# An antibody Fv against an Arsenophonus phage transcriptional regulator

The target was a phage transcriptional regulator from Arsenophonus, or possibly one domain of it. The site was a mostly helical patch, rich in aromatic side chains, with a few charged residues alongside.

Target sequence: MKSIDKDTPQFTLPSMIPTDIAITLSGKSKALFYYAKRFDPHFPQGVLMQHNGRSRVMYPTAEICQYFKVEA

Starting Fv: VH: EVQLVESGGGLVQPGGSLRLSCAASGFTLSKYAMHWVRQAPGKGLEWVAATDKVLNFTTYADSVKGRFTISADTSKNTAYLQMNSLRAEDTAVYYCARLDFDKEMALDYWGQGTLVTVSS VL: DIQMTQSPSSLSASVGDRVTITCRASQSIDDYLAWYQQKPGKAPKLLIYSATTLQSGVPSRFSGSRSGTDFTLTISSLQPEDFATYYCQQSYSLLTFGQGTKVEIK

Folding the sequences together gives this model.
Amino acid sequence: MKSIDKDTPQFTLPSMIPTDIAITLSGKSKALFYYAKRFDPHFPQGVLMQHNGRSRVMYPTAEICQYFKVEA
Amino acid sequence: EVQLVESGGGLVQPGGSLRLSCAASGFTLSKYAMHWVRQAPGKGLEWVAATDKVLNFTTYADSVKGRFTISADTSKNTAYLQMNSLRAEDTAVYYCARLDFDKEMALDYWGQGTLVTVSS
Amino acid sequence: DIQMTQSPSSLSASVGDRVTITCRASQSIDDYLAWYQQKPGKAPKLLIYSATTLQSGVPSRFSGSRSGTDFTLTISSLQPEDFATYYCQQSYSLLTFGQGTKVEIK
């Protein structure tokens, strides 16, 4: 039987993350991240969104994790 | 010294198949993306396909999707292009080239090319 | 698809001339632009990557520049070995080549 300690703080990423956080989450170099973006048709699509008063490209956290096979 | 050597070109009838090879030396295929680029006689350069063994994906130009398959065997340091259902418009010199991630995806080394002729 | 419009299609020049070849992208491609030289019967050779950076071993008479979506290859003083066809290539989304510029002896 699995139990989870309710007193343990849980840290989650936002549902949408900017490119620099996506690169860090991927565990890949910046160059390899952009190669995948430029050449893999299955690479997650970024969305232009308002973030801190500026337009930025944001990625769904779940899709980045699924593509790079990492956990948030 | 980086070298790429293509082989496997020749004369084939429409609807036929060929498999091209690209033997690499002076670097490890497991660390680079390999691309195929073709050039029809007297024409410009056309990108065909890419494979990447680090992220393990392949991608193709629309003109060859479903007919060509790119692959690589890292133990032989060799990339391949399987060409099926060949058409006259596939007649070209086929080059393999190495993509450098750190040069804004430029193709920094090319093989000598191998000629594929698709003719009745 | 990103289209690369290269001009001129051909030009005639003399040894010592300054030669300028342009390439226009159909959309922004940042600095994902390379220039290649190809001589008859030979594979293309990388000259410039990242729009302006000279590939190792390429003579300094070659240079690249960018203004927005307009990219320029310049040969400051044409040499006999520079008579060739030149291609630009974008790598911002897949790879697309310009149609080429043939540089011929006048």
């Amino acid at each position: 039987m699995k139990s989870i300690d309710k007193d343990t703080p849980q840290f989650t990423l936002p549902s949408m993350i900017p490119t620099d956080i996506a690169i860090t989450l991927s565990g890949k170099s910046k160059a390899l991240f952009y190669y995948a973006k430029r050449f893999d048709p299955h690479f997650p699509q970024g969305v232009l969104m308002q973030h801190n008063g500026r337009s930025r490209v944001m990625y769904p956290t779940a899709e980045i994790c699924q593509y790079f096979k990492v956990e948030a | 010294e980086v070298q790429l050597v293509e082989s496997g070109g020749g004369l084939v009838q429409p609807g036929g198949s060929l498999r091209l090879s690209c033997a690499a030396s002076g670097f490890t295929l497991s660390k680079y993306a390999m691309h195929w680029v073709r050039q029809a006689p007297g024409k410009g350069l056309e990108w065909v396909a890419a494979t990447d063994k680090v992220l393990n994906f392949t991608t193709y130009a629309d003109s060859v999707k479903g007919r060509f398959t790119i692959s690589a065997d890292t133990s032989k340091n060799t990339a391949y292009l399987q060409m099926n259902s060949l058409r006259a418009e596939d007649t070209a010199v086929y080059y393999c080239a190495r993509l450098d991630f750190d040069k804004e995806m430029a193709l920094d080394y090319w093989g000598q090319g191998t000629l594929v002729t698709v003719s009745s | 698809d990103i289209q690369m419009t290269q001009s001129p299609s051909s030009l005639s020049a003399s040894v010592g001339d300054r030669v300028t070849i342009t390439c226009r992208a159909s959309q922004s491609i940042d600095d994902y632009l390379a220039w290649y030289q190809q001589k008859p019967g030979k594979a293309p050779k990388l000259l410039i990557y990242s729009a302006t950076t000279l590939q190792s071993g390429v003579p300094s008479r070659f240079s690249g520049s960018r203004s927005g979506t307009d990219f320029t290859l310049t040969i400051s003083s044409l040499q006999p070995e520079d008579f060739a066809t030149y291609y630009c290539q974008q790598s911002y989304s897949l790879l697309t080549f310009g149609q080429g510029t043939k540089v011929e002896i006048k």

Residues are numbered sequentially along each chain, not by an antibody scheme. All structures and binding outcomes here were computed, with no experimental measurements behind them.

In the starting model, target Y35 and F39 drew on all three heavy-chain CDRs, and CDR-L3 also reached F39. Target L32 lay against CDR-H2 and CDR-H3, while target R38 faced the light chain. Each variant was made from, and compared with, the best design so far, called the parent.

## Light-chain 32 and heavy-chain 57

Light-chain Y32W, in CDR-L1, decreased predicted affinity. Tyrosine and tryptophan both lay against target R38, so the larger ring gained no new partner. The contacts did not explain the loss.

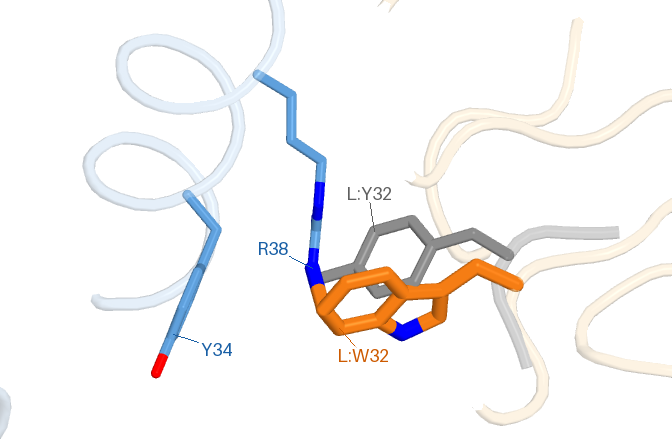
Light-chain Y32W beside target Y34 and R38, with the old side chain in gray, the new one in orange and target residues in blue. Dashes in these pictures mark polar contacts in a single prediction; the text goes by what most predictions agree on, which may be fewer bonds.

The heavy-chain F57Y variant was predicted to bind far more weakly. This CDR-H2 phenylalanine had touched target Y35, A36, F39 and D40, but the variant could not be placed reliably. One possible reason is the cost of burying a hydroxyl against a largely nonpolar surface.

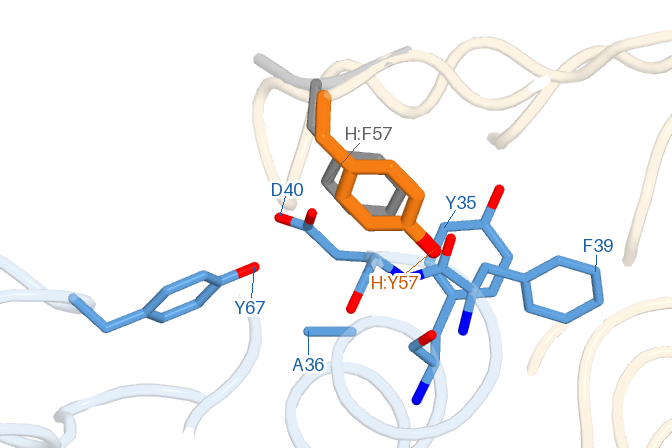
Heavy-chain F57Y, laid onto the parent's pose, with target Y35, A36, F39, D40 and Y67.

Heavy-chain F57K had a strongly negative predicted effect, and again the binding geometry was uncertain. Lysine could in principle pair with target D40, but putting a charge where the phenyl ring had been probably cost more than any such pairing returned. The starting design remained the parent.

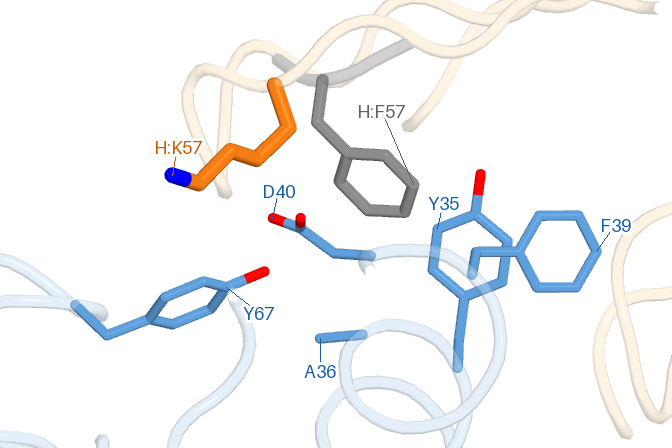
Heavy-chain F57K with target Y35, A36, F39, D40 and Y67.

## Around target Y34 and R38

With heavy-chain M105S, in CDR-H3, predicted affinity increased, and the change was carried forward. Methionine had rested against target Y34, Y35 and F39, whereas serine only grazed the last two. Less contact does not itself explain a gain, though the methionine may have crowded these rings.

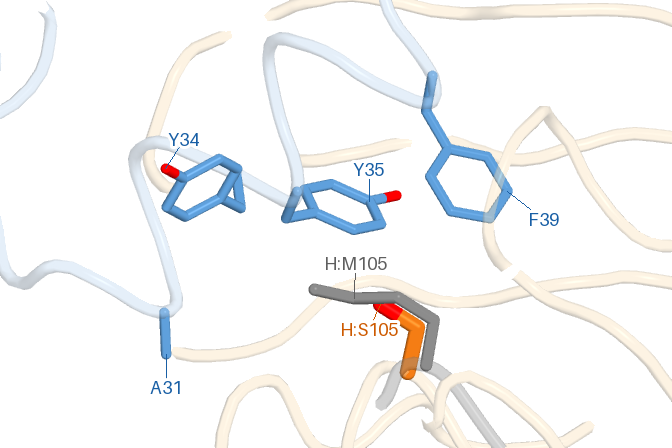
Heavy-chain M105S near target A31, Y34, Y35 and F39.

Light-chain Y32K gave a variant predicted to bind worse. Like the tyrosine, the lysine lay along target R38, but it brought two positive charges together. Light-chain Y92 also lost both its packing and its backbone hydrogen bond with that arginine, which suggested that repulsion had disturbed the neighborhood.

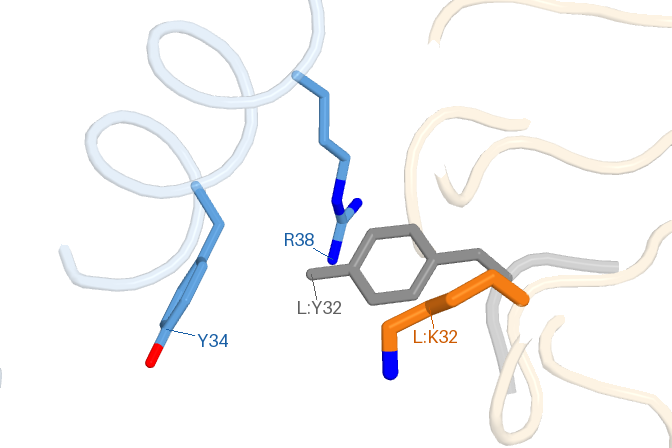
Light-chain Y32K beside target Y34 and R38.

Light-chain Y32W, S93N and L95I together had a positive predicted effect, and all three entered the parent. W32 reached target Y34 as well as R38. In CDR-L3, N93 only brushed R38, as serine had, and I95 kept the leucine's contact with target F39, which also gained heavy-chain framework W47 as a partner.

Y32W alone had been unfavorable while heavy-chain M105 was present. Serine there might have opened access to target Y34, but the two CDR-L3 changes could equally have supplied the gain.

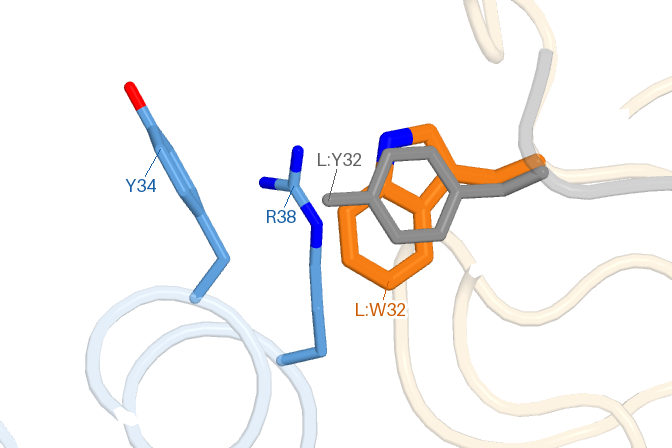
Light-chain Y32W, from the combined variant, with target Y34 and R38.

## The surface over target L32, Y35 and F39

Combining heavy-chain H35E with light-chain S91D and L94I decreased predicted affinity sharply. In the parent, the CDR-H1 histidine had hydrogen-bonded to target Y35 and touched F39. Light-chain S91 had skimmed target R38 and F39, while L94 had bonded backbone to backbone with R38 and leaned on F39. No trustworthy pose emerged for the variant. Two new carboxylates near an aromatic patch were plausible culprits, although no change was tested separately.

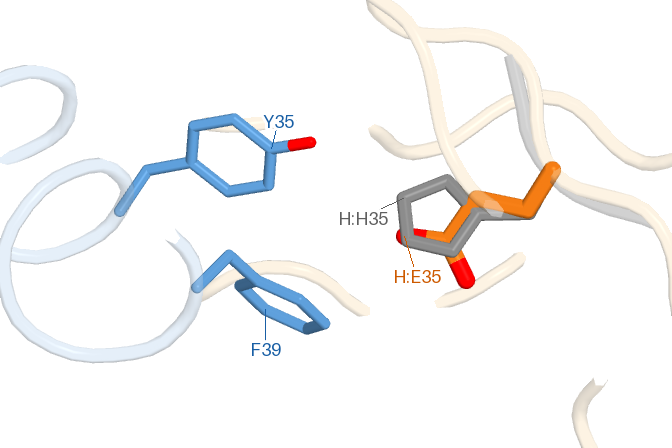
Heavy-chain H35E, laid onto the parent's pose, with target Y35 and F39.

The variant with heavy-chain V54I, F57I and F101Y was predicted to bind more tightly and became the parent. I54 kept the valine's contact with target L32, and I57 met target Y35, A36, F39 and D40 just as phenylalanine had. In CDR-H3, Y101 retained target L32 and Y35 but gave up A31. The gain could not be assigned to one change, but position 57 evidently did not require an aromatic ring.

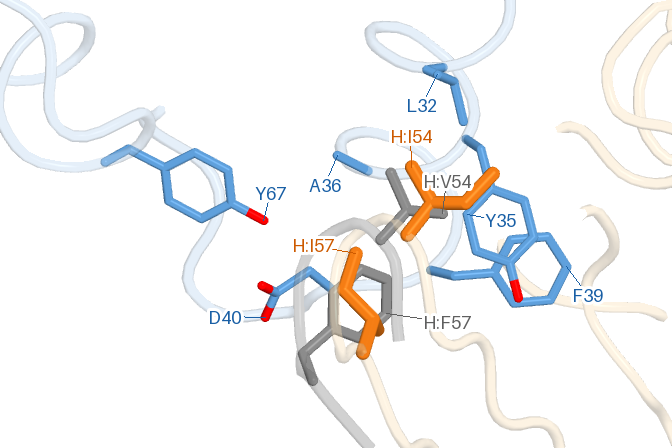
Heavy-chain F57I and V54I with target L32, Y35, A36, F39, D40 and Y67.

Heavy-chain A33V and L99H, made with light-chain Y92W, left predicted affinity about the same and were not kept. V33 still touched target Y35, and W92 preserved the packing and backbone hydrogen bond with target R38. H99 kept the leucine's contact with Y35 but lost F39. Elsewhere in the heavy chain, A50 reached target F39, D52 gained a hydrogen bond to Y35, and L55 lost A36. These gains and losses may have cancelled.

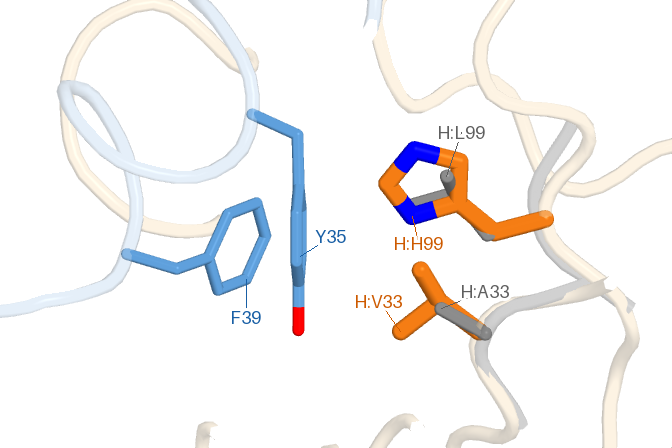
Heavy-chain L99H and A33V beside target Y35 and F39.

## The periphery and light-chain 94

Heavy-chain N56D made no appreciable difference to predicted binding, so the parent stood. Neither side chain at this CDR-H2 position held a steady contact with the target, although neighboring I57 lost touch with target F39.

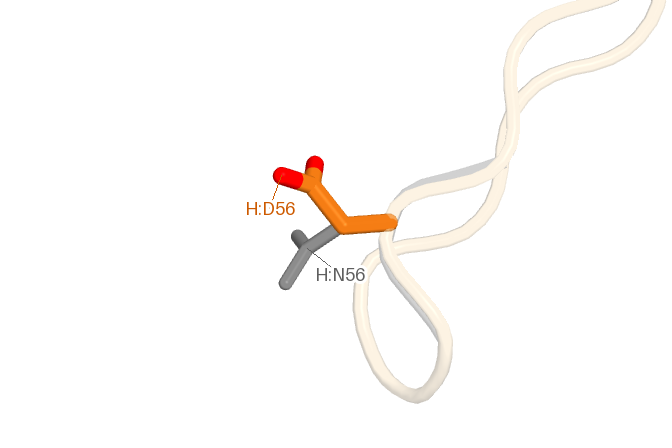
Heavy-chain N56D, with no target residue close enough to draw.

The predicted effect of light-chain T53S was neutral, and threonine stayed. This CDR-L2 position made no lasting contact before or after, so its methyl group probably mattered little to the interface.

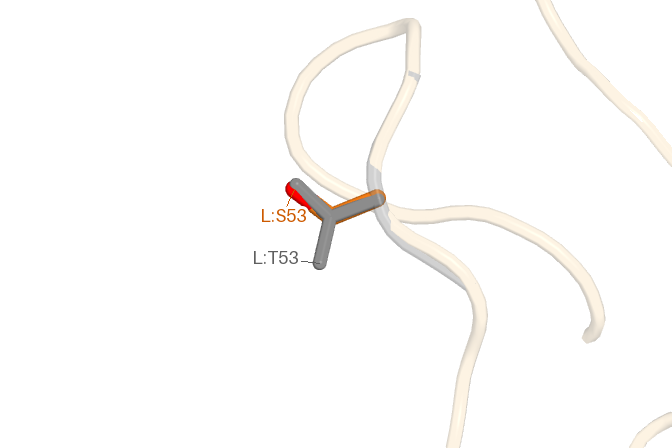
Light-chain T53S, with no target residue in drawing range.

With light-chain L94G, the Fv was predicted to bind more weakly. Glycine preserved the backbone hydrogen bond to target R38 but had no side chain to set against F39. Heavy-chain W47 and I57 also lost F39, and heavy-chain T59 lost its hydrogen bond to that residue's backbone. The leucine therefore seemed to help seat F39 between the two chains, though glycine's flexibility may also have contributed.

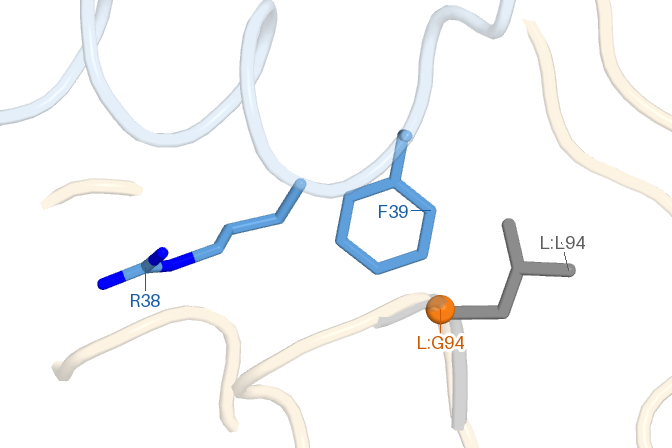
Light-chain L94G beside target R38 and F39.

Heavy-chain K103L left predicted binding essentially unchanged and was not adopted. Although it sat in CDR-H3, neither residue engaged the target consistently, so the new hydrophobic side chain apparently had nothing to pack against.

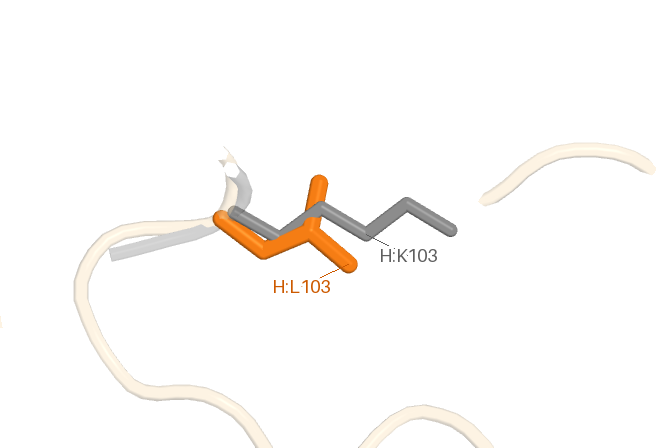
Heavy-chain K103L, with no target residue near enough to show.

When heavy-chain A33T and D102V were combined with light-chain L94K, predicted affinity decreased steeply. The heavy-chain contacts looked much as before, with T33 against target Y35 and V102 just grazing A31. K94 kept the backbone bond to target R38 but lost F39. Light-chain W32 also lost target Y34, and Y92 lost its packing and hydrogen bond with R38. A lysine replacing a hydrophobic contact next to an arginine was the likeliest cause, but this variant did not isolate it.

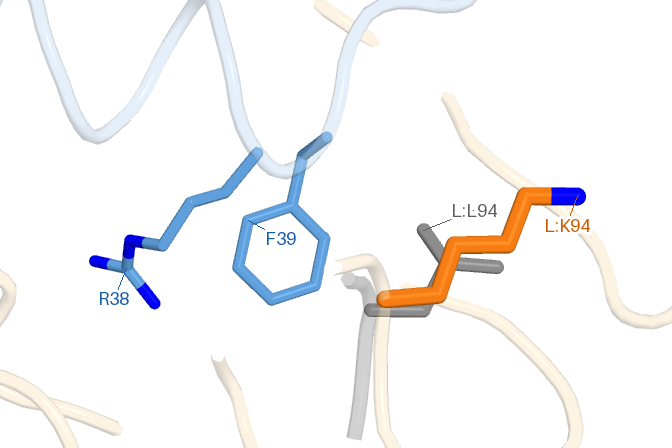
Light-chain L94K with target R38 and F39.

## Heavy-chain CDR-H2 and CDR-H1

The heavy-chain I57Q variant was predicted to bind far worse. Glutamine still touched target D40 and formed a hydrogen bond to Y67, but it gave up the isoleucine's contacts with Y35, A36 and F39. Taken with tyrosine and lysine, this suggested that the position favored a wholly nonpolar side chain, and that a new hydrogen bond was poor compensation.

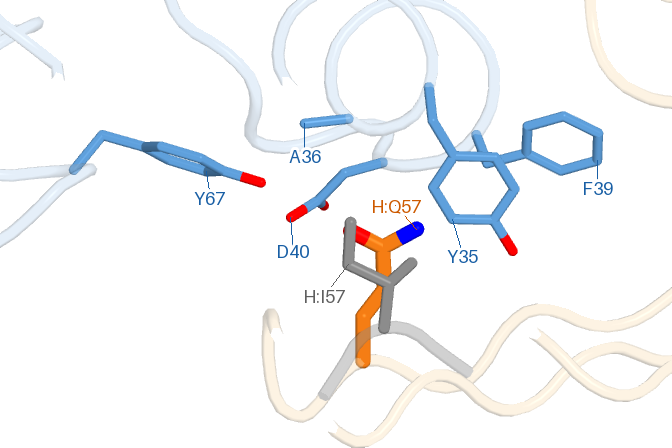
Heavy-chain I57Q with target Y35, A36, F39, D40 and Y67.

Predicted affinity hardly moved with heavy-chain L29I, and the parent was retained. Neither isomer at this CDR-H1 position made a persistent contact with the target.

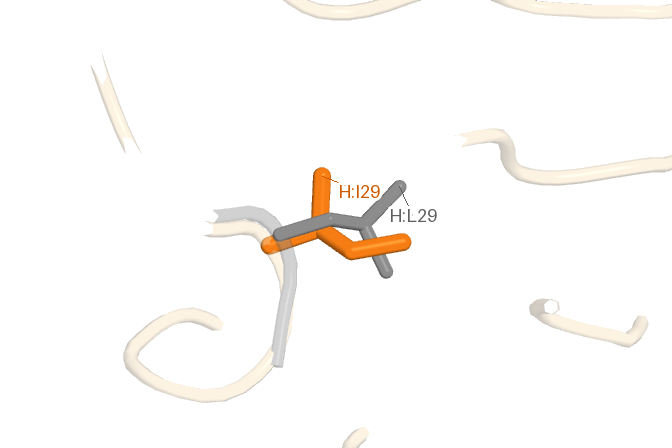
Heavy-chain L29I, with no target residue close enough to appear.

## The whole interface

The best design carried heavy-chain V54I, F57I, F101Y and M105S with light-chain Y32W, S93N and L95I. It was predicted to bind far more tightly than the starting Fv, and its interface was modelled with confidence.

Final Fv: VH: EVQLVESGGGLVQPGGSLRLSCAASGFTLSKYAMHWVRQAPGKGLEWVAATDKILNITTYADSVKGRFTISADTSKNTAYLQMNSLRAEDTAVYYCARLDYDKESALDYWGQGTLVTVSS VL: DIQMTQSPSSLSASVGDRVTITCRASQSIDDWLAWYQQKPGKAPKLLIYSATTLQSGVPSRFSGSRSGTDFTLTISSLQPEDFATYYCQQSYNLITFGQGTKVEIK

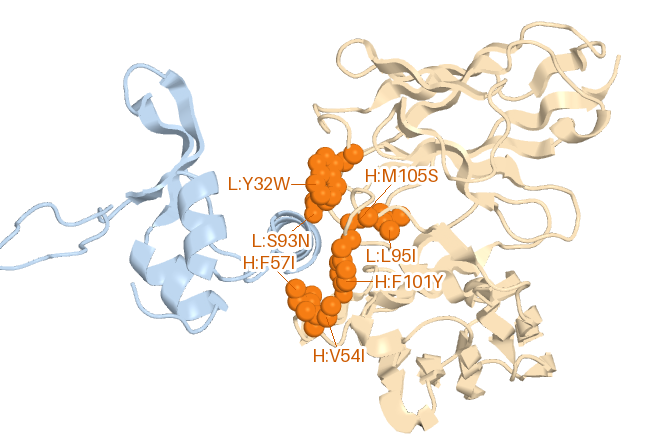
The final complex, with the target in pale blue, the Fv in pale orange and side chains that differ from the start as orange spheres.

The predictions favored a largely hydrophobic enclosure for target Y35 and F39. Heavy-chain I57 and L99 touched both rings, while heavy-chain A33, L55 and Y101 covered Y35. Heavy-chain H35 and W47 joined light-chain L94 and I95 around F39, whose backbone hydrogen-bonded to heavy-chain T59. Target L32 was met by heavy-chain I54, L55 and Y101. At target R38, the favored arrangement was aromatic side chains at light-chain 32 and 92, plus backbone hydrogen bonds from light-chain 92 and 94.

The clearest predicted preferences were a nonpolar side chain at heavy-chain 57, leucine at light-chain 94, and the smaller serine over methionine at heavy-chain 105. Changes at positions without steady contact brought no predicted benefit. The things to avoid were polar or charged groups at heavy-chain 57, removal of the side chain at light-chain 94, positive charge beside target R38 and, less certainly, acidic residues against target Y35 and F39.